# Designing a minibinder against StrF

The target is the streptomycin biosynthesis protein StrF from Bacillota, or possibly one domain of it.

Target sequence: MDNKLVTFISCVNNFEEYNTALRYIHKLKVPDGYKFETIAIEEATSITSGYNEAMKKSNAKYKVYLHQDAYILNENFISDVITLFEKYPKLGMLGIAGSKTLPNGSLFHSSYIYGMMYHTPVVKGKIELGKARDVKGDYEQVMAIDGVIMVTQYDLLWREDLFQGWHFYDISQSLEFIEAGYKVGVPKQDTPWCLHDTGVIDWTGYEENRTILVENYRRYII

Starting binder sequence: MVRSLRSYYMNKMVNRIASKIESFKDLSKEDQLMVAQFIAERAAEDPEFYEKFLEYIKEGKLEEFLTEYLGDNKEARKLIKKLKKAAKKHR

In silico complex, binder last:
Amino acid sequence: MDNKLVTFISCVNNFEEYNTALRYIHKLKVPDGYKFETIAIEEATSITSGYNEAMKKSNAKYKVYLHQDAYILNENFISDVITLFEKYPKLGMLGIAGSKTLPNGSLFHSSYIYGMMYHTPVVKGKIELGKARDVKGDYEQVMAIDGVIMVTQYDLLWREDLFQGWHFYDISQSLEFIEAGYKVGVPKQDTPWCLHDTGVIDWTGYEENRTILVENYRRYII
Amino acid sequence: MVRSLRSYYMNKMVNRIASKIESFKDLSKEDQLMVAQFIAERAAEDPEFYEKFLEYIKEGKLEEFLTEYLGDNKEARKLIKKLKKAAKKHR
């Protein structure tokens, strides 16, 4: 395990979007003695299997799992996440938005969302600021984070046995970290760390995966 | 205009309803978000309510659902009336 390496991991099917994300990654300040690498998983059978494949290929302590259309705006992103993980060994995962509750297994129903991002909720390129509850300390402990960006300092298997596609892999991984005794958090963001150029949502498999989540994590679903 | 991150997640719910209900697309964006908010707030309190919502939406019955489960709410009744008018345009 290399504690001076950060690996950025994306499942990619649109290289125009991913090349933009890479341009932002390559602008990030790299702390002295650190290096980063990028892994693009093409033609993955699922996001969870792709993430597991990349996780096993990387020797990095720090792994950043992000969507191909997630653009990191915070030039100090690498040092900021490492600082938090070194200060809080129990903190296993960070995201830029997350929820303290999971009504019906879904982030969409929660009133306790923390964090912020720039996003394009209607049309690609029409940027809006999305801001939820403020994080006042170093980070806010949450139950689950949005999969747009998920940063880890410990390796846990993604539940590819339960989830395929673009839905609920993020909530499942958050809950697996909690089951393992780690905390999941949203860091303080003085300005948004991320622009997520989302576009049209593909709902394929959403309700099937929500049912699987509720059945397997019921004690967290209130 | 700055939108909250909750508005971001409500937009995802709006898109889901619109994928099943053509007349819903004719509502203003503000009205679409209000419908999504009513569903999310009640669903958070009552899983049976949410399961019934999913059943009704699968059959294209948004108006019927809102009338049956939110018909006592004055603001919801305004939205139901707008949805009835929009539905006539698609029939």

Every structure and outcome here is computed, and none is measured.

## The binder's strand and first helix

Would a mutant with R to A at position 3 and S to R at position 4 improve on the starting binder? No, the prediction is a setback. In the binder's short strand, R3 forms a salt bridge with target E128 and a backbone hydrogen bond with L129, while S4 grazes G130 and K131. The mutant cannot be placed reliably. Losing the charge pair may matter, but neither edit is tested alone.

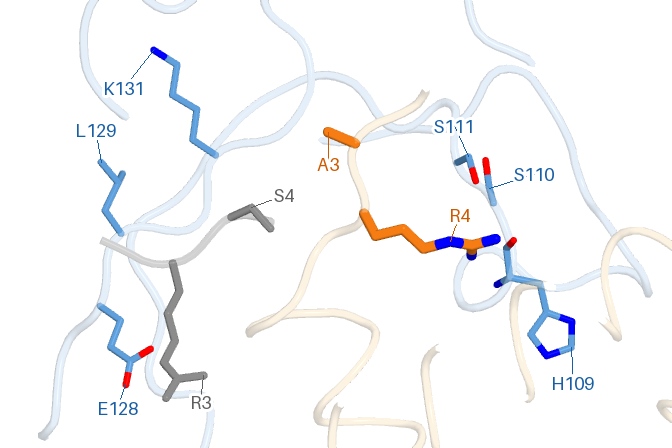
Edits at positions 3 and 4, laid onto the earlier pose near target E128, L129 and K131, with old side chains gray, new ones orange and target residues blue. These views use one predicted model apiece and draw its polar contacts as dashes; the text goes by what most predictions agree on, which may be fewer bonds.

Does M to A at position 13 damage the interface? Yes, predicted binding suffers. M13, in the first helix, only brushes target H109, yet with alanine the binder's position becomes uncertain. So faint a contact does not explain the loss.

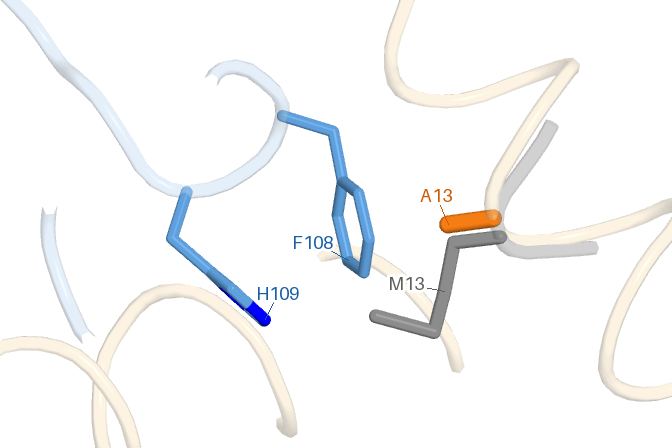
M to A at position 13, beside target F108 and H109.

What do R to L at position 16 and A to T at position 44 do to binding? They are predicted to weaken it. Binder R16 rests on target W203 and pairs with E207, while A44, in the third helix, lies against P103. Leucine cannot keep the salt bridge and threonine needs more room, but no dependable pose emerges to show whether either matters.

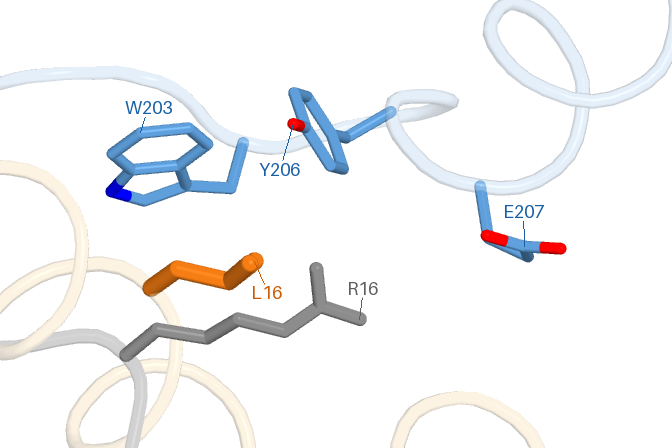
R to L at position 16, near target W203, Y206 and E207.

Which way does affinity move with S to R at position 7, N to R at 11, M to A at 13 and Q to N at 37? Upward, by prediction, and this mutant becomes the incumbent, the design to beat. Binder R11 keeps the asparagine's packing on target P121 and adds a salt bridge to E128, which R7 now skims. A13 settles against F108, and N37, previously without a steady partner, reaches V122.

Elsewhere, binder M1 gains a backbone hydrogen bond to target L129, N15 bonds to W203 and K29 meets V200. Binder L5, R16 and A43 let go of target I113, E207 and N104, respectively. No single edit can claim the gain, and the alanine that hurt alone is carried forward with the rest.

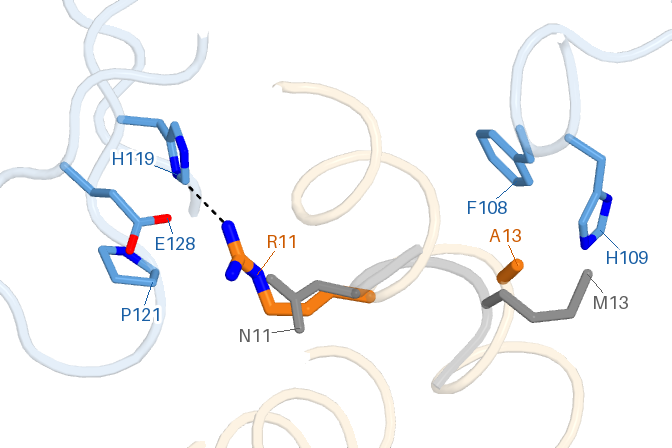
N to R at position 11 and M to A at 13, with target F108, H109, P121 and E128.

Would Y to W at position 9 with R to K at 16 improve on the incumbent? No, a large setback is predicted. Binder Y9 nestles among target L107, F108 and I113 and hydrogen-bonds to D146, while R16 lies on W203 and Y206. The mutant finds no convincing placement. Tryptophan is bulkier and lacks the hydroxyl, which makes it the likelier culprit, though the lysine cannot be cleared.

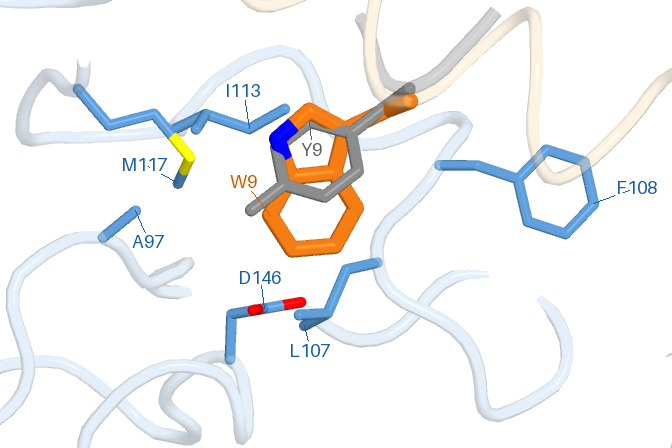
Y to W at position 9, among target L107, F108, I113 and D146.

Does M to W at position 1 harm the interface? Yes, binding is expected to suffer. Binder M1 hydrogen-bonds through its backbone to target L129, whereas W1 merely brushes E128 and L129. The large ring may unsettle the backbone pairing while gaining little packing.

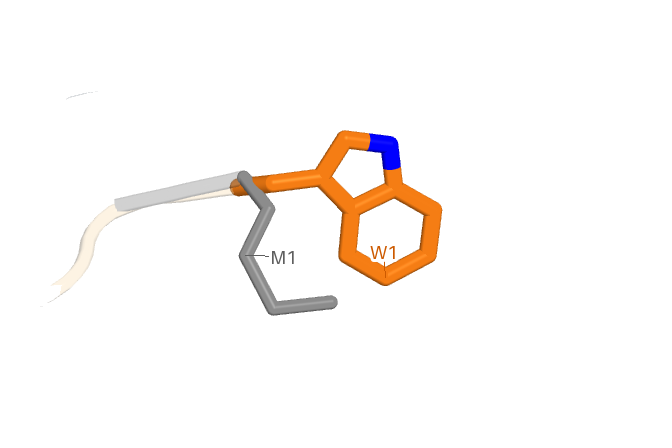
M to W at position 1, with no target residue near enough to draw.

## The first helix and the target's loops

What does K to L at position 12 do to binding? Nothing notable, as modelled, so the incumbent stays. Binder K12 packs against target F108, I201 and W203. Leucine keeps both aromatic partners but loses I201, while binder L33 picks up target V122. Lysine's hydrocarbon stem probably matters more here than its charge.

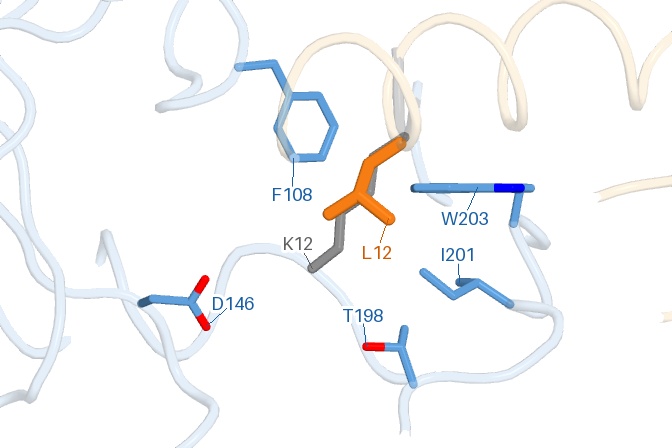
K to L at position 12, with target F108, I201 and W203.

Where does affinity go with R to N at position 6? The prediction points downward. Binder R6 lightly touches target S110 and S111, and asparagine just as lightly touches S110 and I113. These contacts say little about the loss, although asparagine is generally less comfortable in a helix.

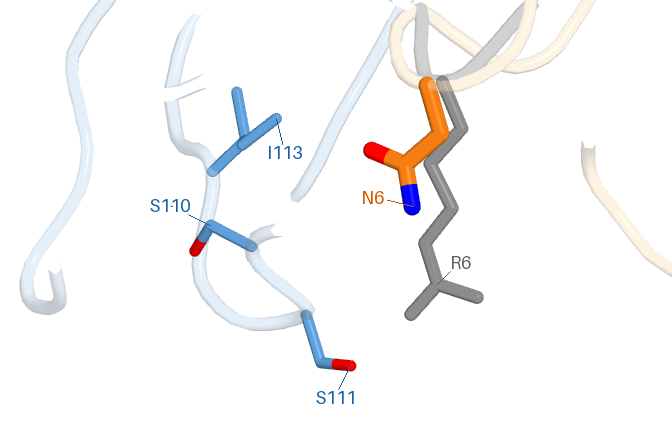
R to N at position 6, near target S110, S111 and I113.

Would A to Q at position 13 make a better binder? No, it is predicted to be a lateral change, and alanine stays. Both residues pack on target F108, and in the mutant binder L33 also meets target V200. There seems to be room for a longer neutral side chain, but no clear reward.

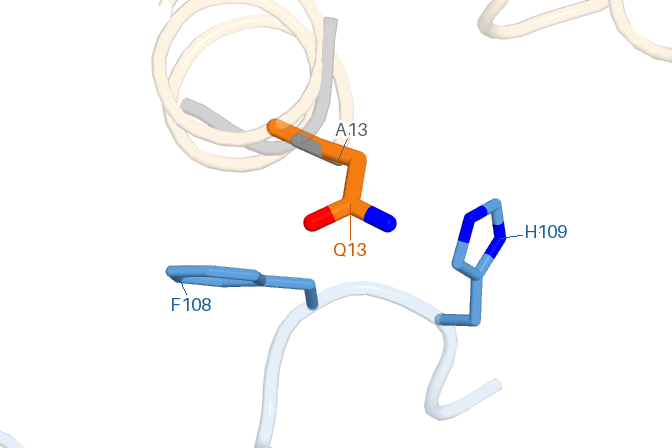
A to Q at position 13, beside target F108 and H109.

Is the interface damaged by S to G at position 4, R to V at 7, R to N at 16 and E to Q at 30? No, predicted binding holds, though the incumbent keeps its place. Binder position 4 remains a glancing contact, V7 loses the faint touch on target E128, and N16 lies on W203 and Y206 as arginine did. Binder Q30 turns a light touch on target V122 into a hydrogen bond to its backbone, and L5 regains I113. Gains and losses may cancel, but position 16 apparently needs no positive charge.

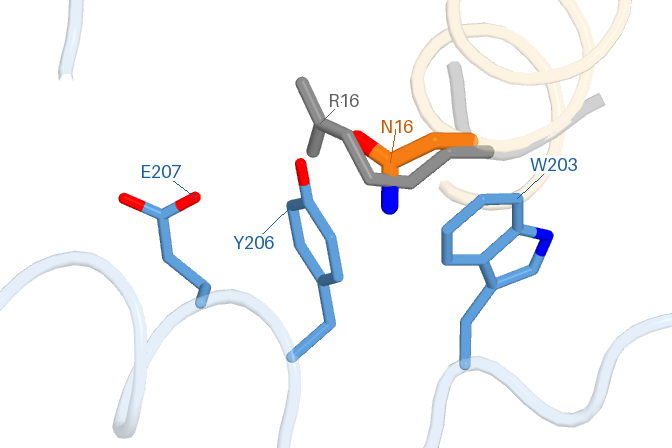
R to N at position 16, near target W203, Y206 and E207.

What happens to binding with M to F at position 1, R to A at 3, L to T at 5 and A to E at 13? It weakens sharply in the prediction. Binder M1, R3 and L5 hold target L129 and K131 through backbone hydrogen bonds, L5 also packs along G130 to A132, and A13 sits on F108. No trustworthy pose remains. Disturbing so much of the backbone pairing is a plausible cause, but the glutamate could contribute too.

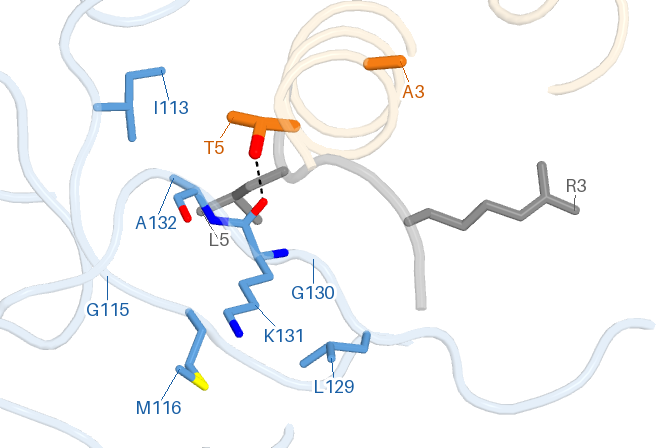
L to T at position 5 and R to A at 3, along target L129, G130, K131 and A132.

## The first and third helices

In which direction does I to E at position 17 move affinity? Far upward, according to the prediction, and this mutant takes over as the incumbent. Neither residue makes steady contact with the target, and binder K12 even loses its packing on target W203. The contacts do not explain the gain; an effect on the binder's own fold is only a guess.

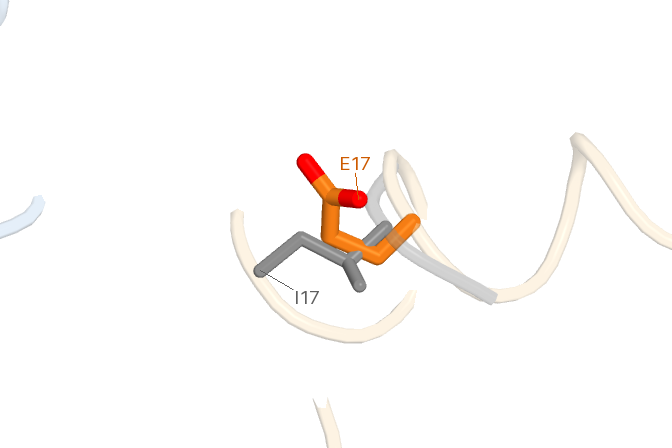
I to E at position 17, with no target residue close enough to show.

Would swapping the incumbent for a mutant with Q to Y at position 32 help? No, a setback is expected. Binder Q32, in the third helix, has no lasting target partner, and tyrosine only grazes target W203. The ring gains little packing, and the contacts leave its cost unexplained.

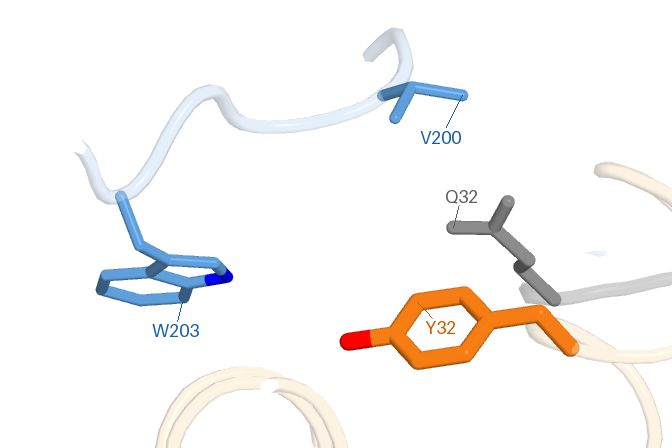
Q to Y at position 32, near target V200 and W203.

Do R to M at position 6, R to Q at 7, A to E at 13 and R to L at 16 hurt the interface? Yes, predicted binding suffers badly. Binder R7 forms a salt bridge with target E128 in the incumbent; Q7 gives it up, although R3 then pairs with E128. Binder position 6 remains marginal, L16 keeps target W203 and Y206, and E13 keeps F108 while adding packing and a hydrogen bond on H109. Extra contacts evidently guarantee nothing. A charge beside F108 could be costly, as could the lost arginines, but no edit is isolated.

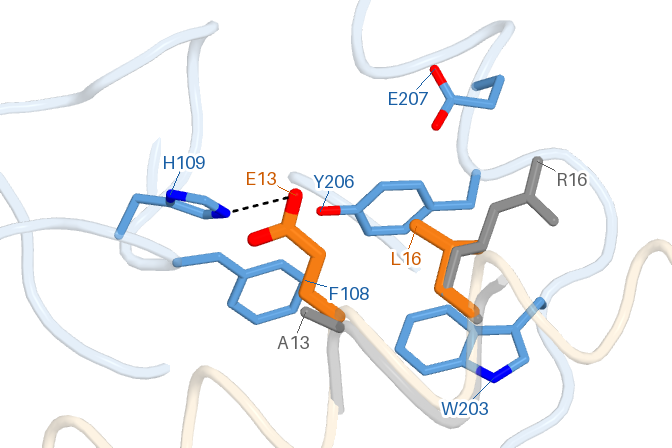
R to L at position 16 and A to E at 13, with target F108, H109, W203 and Y206.

What do N to H at position 15 and R to L at 16 do to binding? They are predicted to strengthen it, and both are kept. Binder H15 retains the asparagine's hydrogen bond to target W203, though not its packing, and L16 stays on W203 and Y206. Binder K12 regains target W203, and L33 packs on V200. Leucine plausibly suits these aromatic rings, but it also appears in mutants that fare worse, so the credit belongs to the pair.

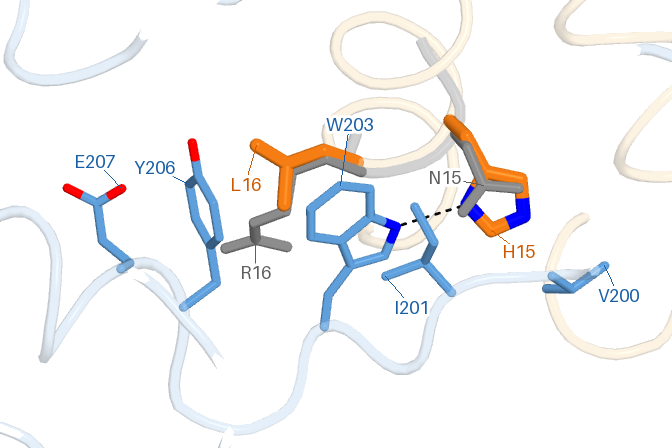
R to L at position 16 and N to H at 15, with target W203, Y206 and E207.

## What the target wants

This last mutant is the best overall, predicted to bind far better than the start through a confidently modelled interface. It carries R7, R11, A13, H15, L16, E17 and N37.

Final binder sequence: MVRSLRRYYMRKAVHLEASKIESFKDLSKEDQLMVANFIAERAAEDPEFYEKFLEYIKEGKLEEFLTEYLGDNKEARKLIKKLKKAAKKHR

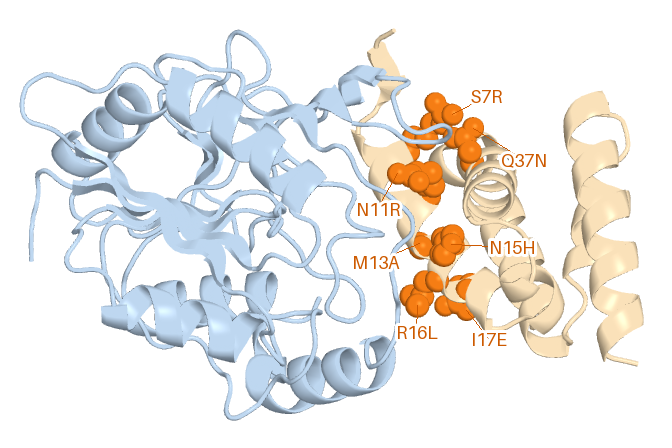
The final complex, with the target pale blue, the binder pale orange and the changed side chains as orange spheres.

The predictions favor keeping binder M1, R3 and L5, whose backbones pair with target L129 and K131, with arginines near the acidic E128. Along the first helix, they favor tyrosines at 8 and 9, which combine packing with hydrogen bonds to target H196 and D146. Position 12 takes a hydrocarbon-rich side chain against target F108 and W203, and 13 accepts alanine or glutamine on F108. Histidine at 15 with leucine at 16 suits target W203 and Y206, and glutamate is preferred to isoleucine at 17 despite making no steady contact. Farther along, binder K29, L33 and M34 cover target V200 and V122, and Y50 rests on H109.

The predictions argue against tryptophan at 1, asparagine at 6 and tyrosine at 32. More tentatively, since these are tested only in combination, they also disfavor alanine at 3, threonine at 5, tryptophan at 9 and glutamate at 13.